# Mutating a minibinder against a FeoA-like protein

The target is a bacterial ferrous iron transporter FeoA-like domain-containing protein, and the binder is a 94-residue minibinder.

Target sequence: MVRTTVSLSELPEGSTATIRDIDSLSPTSQRLLDMGFVPGTSIRAVKKAPMGDPTTFEIRGYQVGLRRSESSLIDVEINPDDR

Starting binder sequence: RPPFTDAELDRAAREAFADVPGADEASRRLLKPPIAFAVDRFAAERKTPDAESTLEVIQRLPGGVEVLSTIVVSSRGGDVSLSVVPRVLKPPAQ

Structure prediction before any mutation:
């Protein structure tokens, strides 16, 4: 089974992925970890705003809007069975 | 100095959900990290003494309730304010 890793900022609308890594050098990263953006967690891109930011993500039973500068801190693995 | 203490952030989450149907302690706790995130984002991005930043959070609560929480962090003349306003988005029965 081949797994694709991309930035969370590039996850297509409607797609689901698993968080694999988060850039720990950014102060923003600690807040994202506190909100549940941790490795092993499932995440879904719900809606992308037409003019760019933010993108709404669903994680751990809630939805939150992240800007591209925030979502780009997170790498996800797209499950090939969940395109 | 940080504009809000941990206790002030905790109180904002609790007060926002005080009258929300289906809200429980777990639901209130889940709202606090996004509030902290919104405050930190605002502090990092503020360039002027009059600024505003908004974060929207949607939660599914017990009983099939959905709530939109609008978190607004703003400043006017350097005075920082925090507002968390819930709006119930109740889905239709399945």
């Amino acid at each position: 089974m081949v797994r694709t890793t991309v930035s969370l900022s590039e996850l297509p609308e409607g797609s689901t992925a698993t968080i694999r890594d988060i850039d720990s050098l950014s102060p923003t990263s600690q807040r994202l970890l506190d909100m549940g953006f941790v490795p092993g967690t499932s995440i879904r891109a719900v809606k992308k705003a037409p003019m760019g930011d933010p993108t709404t993500f669903e994680i751990r039973g809630y939805q939150v809007g992240l800007r591209r500068s925030e979502s780009s801190l997170i790498d996800v693995e797209i499950n090939p069975d969940d395109r | 100095r940080p504009p809000f203490t941990d206790a002030e952030l905790d109180r904002a989450a609790r007060e926002a959900f005080a009258d929300v149907p289906g809200a429980d302690e777990a639901s209130r706790r889940l709202l606090k990290p996004p509030i902290a995130f919104a405050v930190d984002r605002f502090a990092a991005e503020r360039k002027t003494p009059d600024a505003e930043s908004t974060l929207e959070v949607i939660q599914r609560l017990p009983g099939g309730v959905e709530v939109l929480s609008t978190i607004v962090v703003s400043s006017r003349g350097g005075d920082v304010s925090l507002s968390v306003v819930p709006r119930v988005l109740k889905p239709p029965a399945q």

The binder's second helix lies against target Arg31, Leu32, Asp34, Met35, Tyr62 and Leu66, and forms salt bridges with target Arg31, Arg67 and Glu70. Alongside, its first strand makes a backbone hydrogen bond to target Gln63.

All structures here are predictions, and every outcome is computed from them rather than measured. Each mutant is made from, and compared with, the best design so far, called the incumbent. Residues belong to the binder unless marked as the target's.

## Pro34Arg and Glu45Gln

Pro34Arg with Glu45Gln ranks far worse than the starting design. Arg34 keeps proline's contact with target Met35 and reaches target Tyr62, but Gln45 has only a hydrogen bond to target Arg67 where glutamate had a salt bridge. Losing that charge pair or putting a charge on a hydrophobic patch could be responsible.

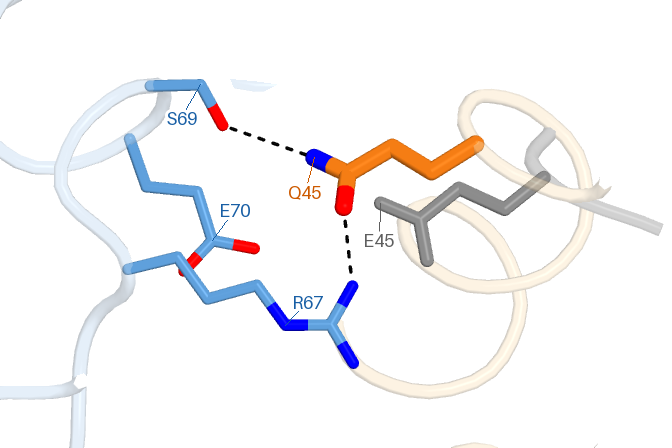
Glu45Gln near target Arg67, Ser69 and Glu70, with the old side chain gray, the new one orange and target residues blue. Only one of the repeated predictions is pictured each time, with dashes for its possible hydrogen bonds; the description keeps to bonds found in a majority of the models.

## Leu30Glu and Ala44Arg

Leu30Glu with Ala44Arg is expected to be a stronger binder and becomes the incumbent. Position 30 rests against target Tyr62 either way. Ala44 had no consistent partner, whereas the long, positive arginine reaches from the helix to hydrogen-bond with target Thr28 and pair with target Glu70, which probably explains the gain.

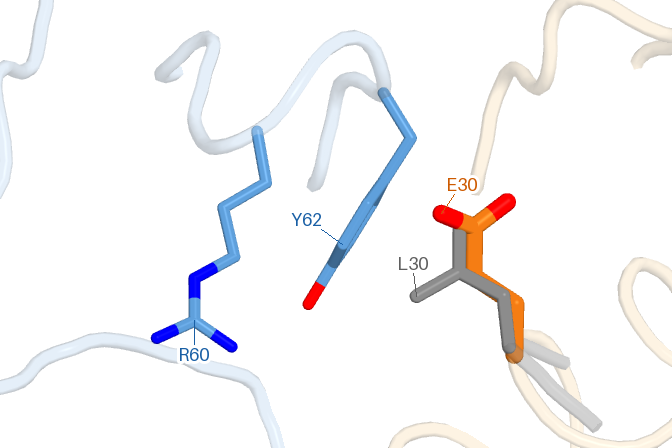
Leu30Glu beside target Arg60 and Tyr62.

## Arg44Leu and Glu45Trp

Arg44Leu with Glu45Trp is far less likely to bind, by the model. The mutant cannot be placed reliably, so its contacts are unknown, but neither hydrophobic side chain could keep the salt bridges to target Glu70 and Arg67.

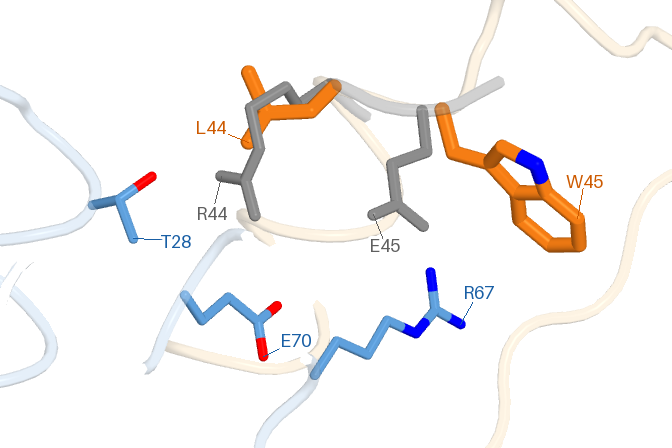
Arg44Leu and Glu45Trp overlaid on the incumbent's pose, with target Thr28, Arg67 and Glu70.

## Ile58Arg

Ile58Arg is predicted to be harmless but brings no gain, so the incumbent stays. This strand position keeps its backbone hydrogen bond to target Gln63, and arginine's added packing there appears to count for little.

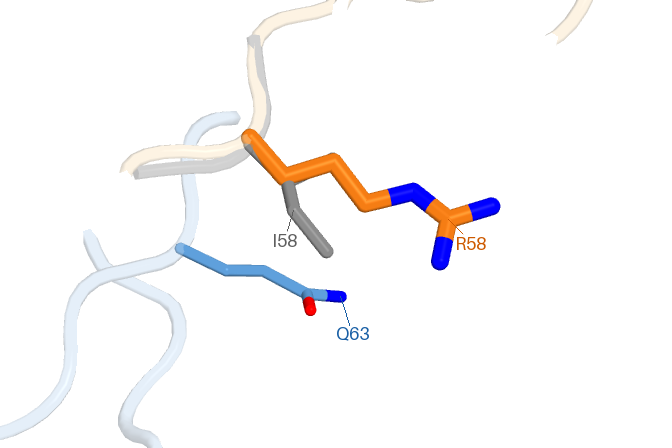
Ile58Arg next to target Gln63.

## Ala36Gln, Arg44Asn and Gln59Leu

Together, Ala36Gln, Arg44Asn and Gln59Leu score far below the incumbent. Position 36 still meets target Arg31 and position 59 remains peripheral, while Glu30 loses contact with target Tyr62. The short, neutral Asn44 gives up both target Thr28 and Glu70, making it the likeliest cause.

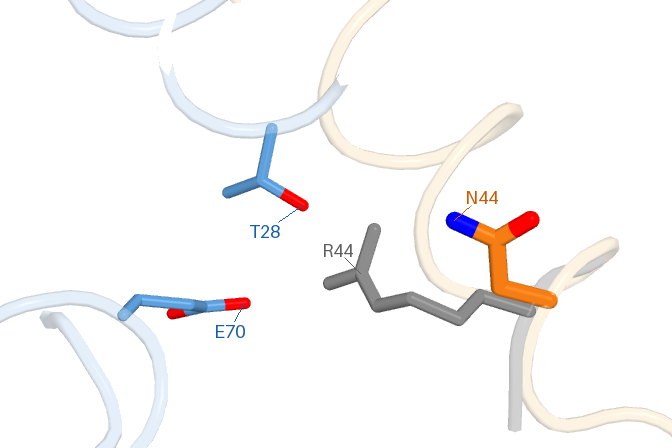
Arg44Asn with target Thr28 and Glu70.

## Pro33Phe

Pro33Phe is predicted to be harmful. The ring lies on target Asp34 and Met35 as proline did, but Ala36 loses contact with target Arg31. In this design, the extra bulk may shift the helix.

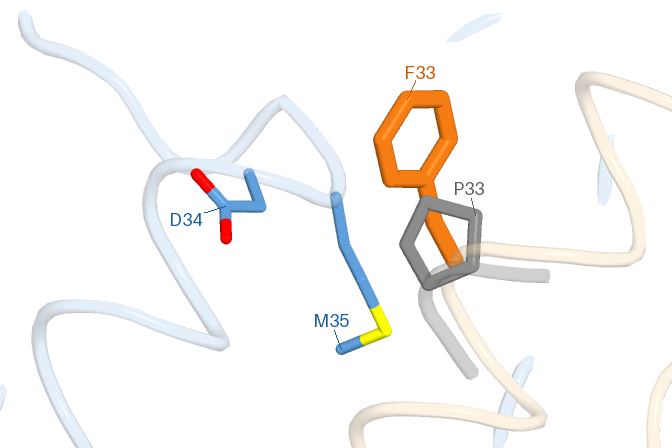
Pro33Phe beside target Asp34 and Met35.

## Glu30Gln and Val57Ala

Glu30Gln with Val57Ala ranks worse. Gln30 stays on target Tyr62 and adds a hydrogen bond to the backbone of target Arg60, and Glu56 gains a backbone bond to target Gly65. The smaller Ala57 no longer brushes target Tyr62, but the contacts do not readily explain the decline.

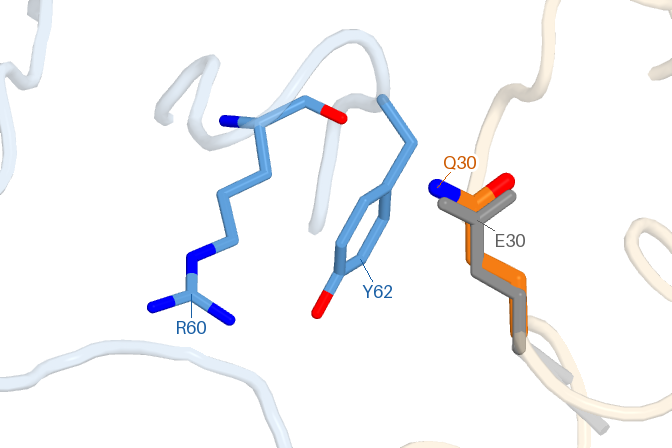
Glu30Gln near target Arg60 and Tyr62.

## Pro33Arg and Glu45Arg

Pro33Arg with Glu45Arg is expected to be a much weaker binder. No dependable arrangement of the complex emerges. Arg45 may repel target Arg67, glutamate's former partner, and Arg33 may fit poorly where proline met target Asp34 and Met35.

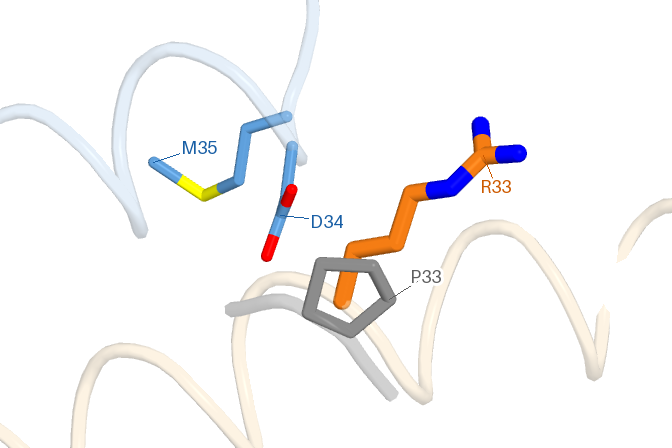
Pro33Arg with target Asp34 and Met35.

## Arg60His

Arg60His scores level with the incumbent and is not kept. The salt bridge to target Glu58 gives way to a glancing contact with target Gly61, suggesting that this charge pair is dispensable.

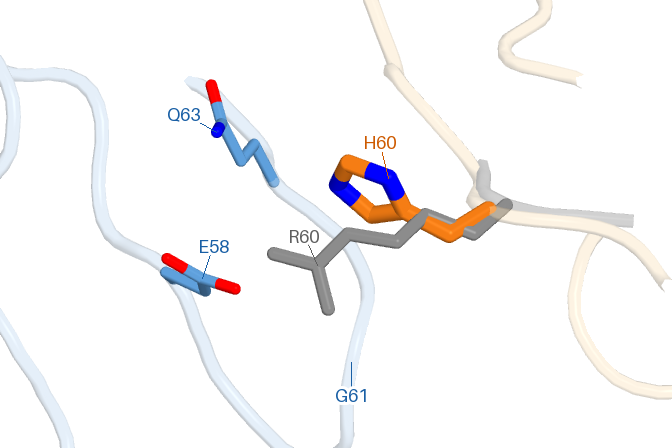
Arg60His near target Glu58, Gly61 and Gln63.

## Glu30Leu, Ser53Leu and Glu56Asp

With Glu30Leu, Ser53Leu and Glu56Asp, the design is less likely to bind, by the model. Position 30 loosens its contact with target Tyr62, while Glu45 gains packing against target Arg67. Both strand positions only skim the target before and after, so the cause is unclear.

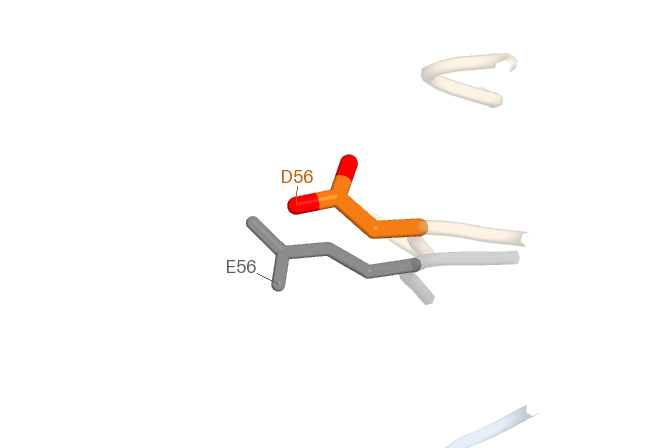
Glu56Asp, with no target residue close enough to draw.

## Pro34Phe

Pro34Phe ranks about the same, leaving the incumbent in place. The ring retains target Met35 and adds target Tyr62, so simply reaching both residues seems insufficient for a gain.

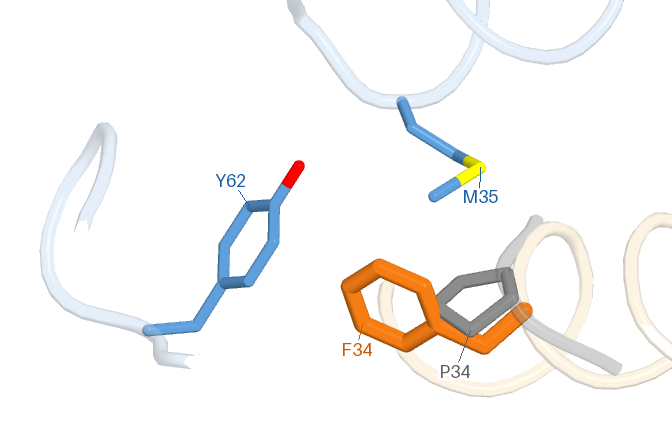
Pro34Phe beside target Met35 and Tyr62.

## Glu30Ile, Phe37His and Arg41Asp

The combination of Glu30Ile, Phe37His and Arg41Asp is predicted to be very harmful. Ile30 still meets target Tyr62. His37 hydrogen-bonds to target Glu70 but loses phenylalanine's hydrophobic contacts with target Leu32 and Leu66. Asp41 pairs with target Arg67, yet gives up a hydrogen bond to the backbone of target Gly65 and puts a like charge beside target Glu70, arginine's former partner. Either of these two mutations could be costly.

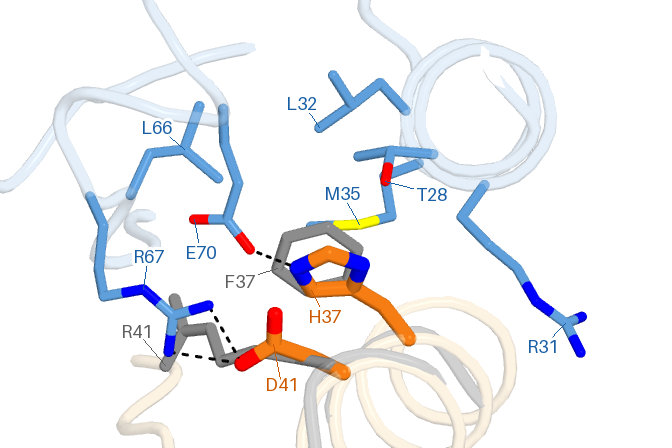
Phe37His and Arg41Asp among target Thr28, Arg31, Leu32, Met35, Leu66, Arg67 and Glu70.

## Val57Ala

Val57Ala alone scores far below the incumbent. Valine only grazes target Tyr62, Gln63 and Val64; alanine grazes just target Gln63, and Glu30 loses target Tyr62. These changes seem small for such a drop. Valine's branched side chain favors strands, so it may support the binder's own structure.

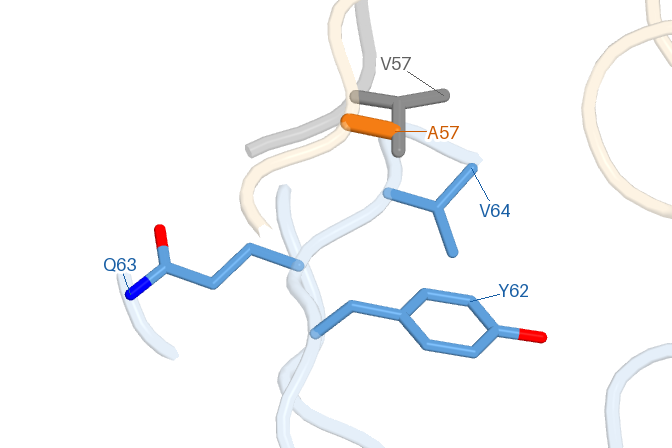
Val57Ala near target Tyr62, Gln63 and Val64.

## Glu30Ile, Pro33Phe and Phe37Asn

The mutant carrying Glu30Ile, Pro33Phe and Phe37Asn ranks far worse. Its position on the target is too uncertain to assign contacts. Small, polar asparagine is plausibly a poor replacement for the ring that lay against target Leu32, Met35 and Leu66, though its effect is not isolated.

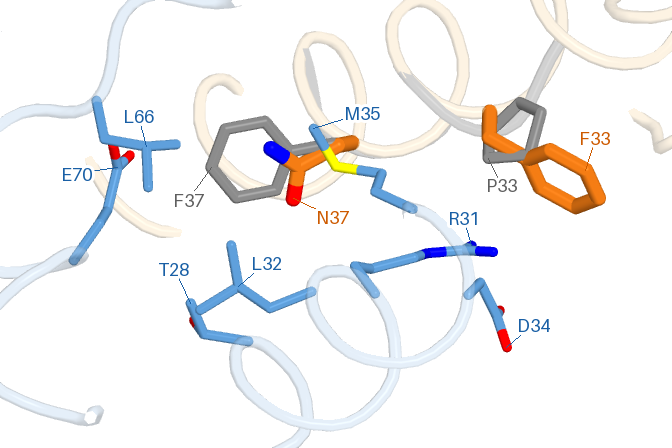
Phe37Asn and Pro33Phe overlaid on the incumbent's pose, with target residues including Leu32, Asp34, Met35 and Leu66.

## Pro34Ile

Pro34Ile is predicted to be helpful and joins Leu30Glu and Ala44Arg in the incumbent. Isoleucine touches target Tyr62 as well as proline's partner, target Met35. Arginine and phenylalanine also reached both, so the advantage probably lies in the fit of a compact, branched hydrophobic group.

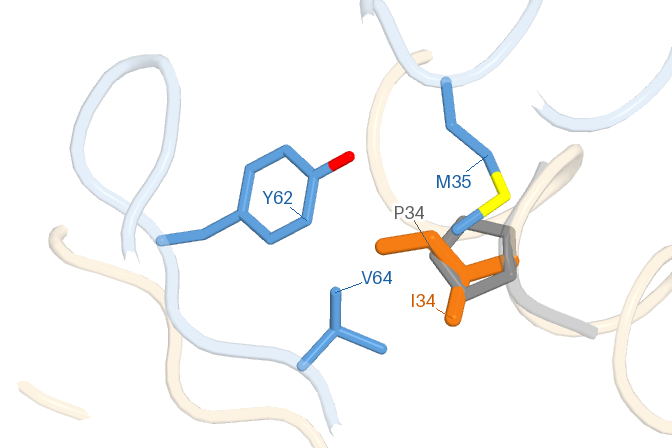
Pro34Ile with target Met35, Tyr62 and Val64.

## Glu30Leu and Arg46Ala

Glu30Leu with Arg46Ala scores about the same and is not carried forward. Position 30 stays on target Tyr62, and loop position 46 has no lasting contact in either form. Arg60 gains packing and a backbone hydrogen bond with target Gly61, without evident benefit.

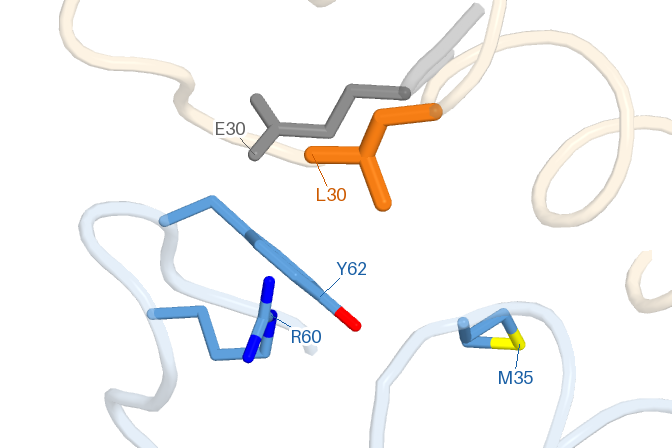
Glu30Leu near target Met35, Arg60 and Tyr62.

## Glu30Leu, Pro33Phe and Ile58Arg

With Glu30Leu, Pro33Phe and Ile58Arg, the design is more likely to bind, by the model, and becomes the incumbent. Leu30 covers target Met35 in addition to target Tyr62, Phe33 keeps target Asp34 but leaves target Met35, and Arg58 preserves the backbone bond to target Gln63. Arg60 again engages target Gly61, while Asp40 and Leu55 lose packing against target Arg31 and Val64, respectively.

None of these mutations appeared in an earlier improvement, and Pro33Phe alone ranked worse. They may work through one another or through the neighboring Ile34, so none can take sole credit.

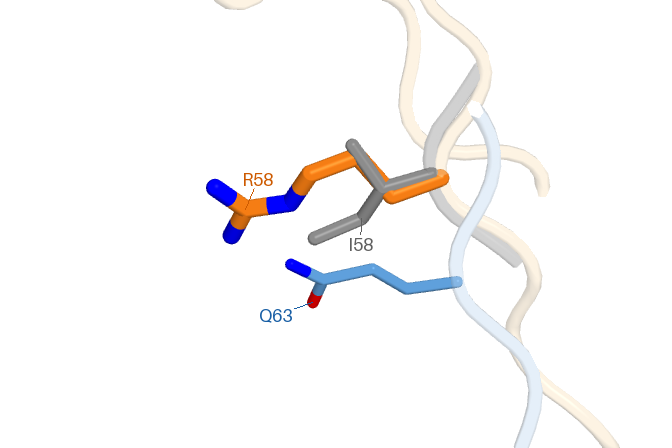
Ile58Arg beside target Gln63.

## Leu30Ile, Asp40Tyr and Arg58Tyr

The mutant with Leu30Ile, Asp40Tyr and Arg58Tyr is expected to be a far weaker binder. Ile30 loses target Met35. Tyr40 trades a salt bridge with target Arg31 for packing against target Pro27, Thr28 and Arg31 and a hydrogen bond to that threonine. Tyr58 adds packing against target Gln63, while Ala36, Glu45 and Arg60 each lose some packing. The new contacts apparently fail to offset the losses.

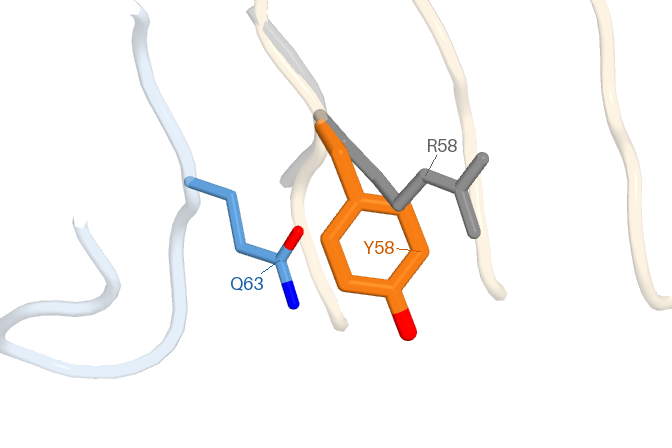
Arg58Tyr next to target Gln63.

## Arg58Ser

Arg58Ser is predicted to be harmless, with no improvement, and the incumbent stands. The backbone hydrogen bond to target Gln63 survives with a much smaller side chain, suggesting that the main chain does the work here.

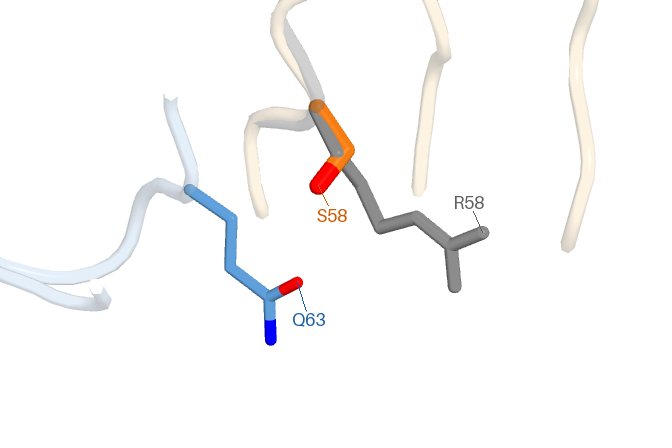
Arg58Ser with target Gln63.

## Pro33Phe, Pro34Ile, Ala44Arg and Ile58Arg together

The best design carries these four mutations, with position 30 back at its original leucine, and ranks far better than the start. Its interface is predicted with confidence.

Final binder sequence: RPPFTDAELDRAAREAFADVPGADEASRRLLKFIIAFAVDRFARERKTPDAESTLEVRQRLPGGVEVLSTIVVSSRGGDVSLSVVPRVLKPPAQ

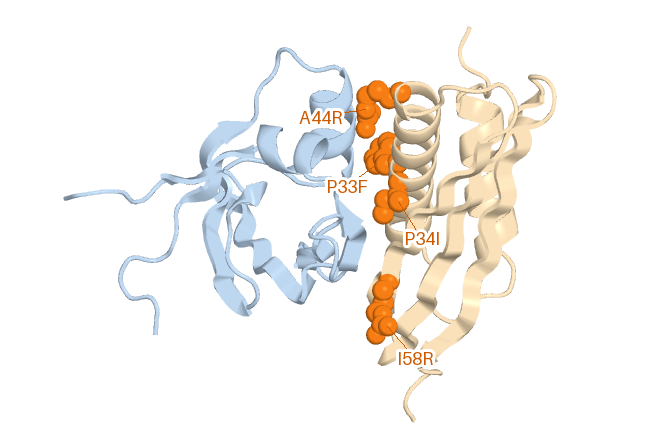
The whole final complex, with the target pale blue, the binder pale orange and side chains that differ from the start as orange spheres.

## What this target wants from a binder

The predictions favor a helix with a hydrophobic stretch followed by a charged one. Leu30 and the compact Ile34 cover target Met35 and Tyr62, although position 30 also accepts glutamate. Phe37 supplies an aromatic ring for target Leu32, Met35 and Leu66. Phe33 is favored only in combination with other mutations.

The charged stretch complements the target: acidic Asp40 and Glu45 face target Arg31 and Arg67, while Arg41 and Arg44 pair with target Glu70. Beside the helix, the models favor a strand that retains Val57 and offers backbone hydrogen bonds to target Gln63 and Gly61, with some side-chain freedom at positions 58 and 60.

The predictions argue against shrinking Val57 to alanine, however peripheral it looks. They also disfavor polar replacements for Phe37 and removing or reversing the helix's paired charges, though that evidence comes from mutants with several changes at once.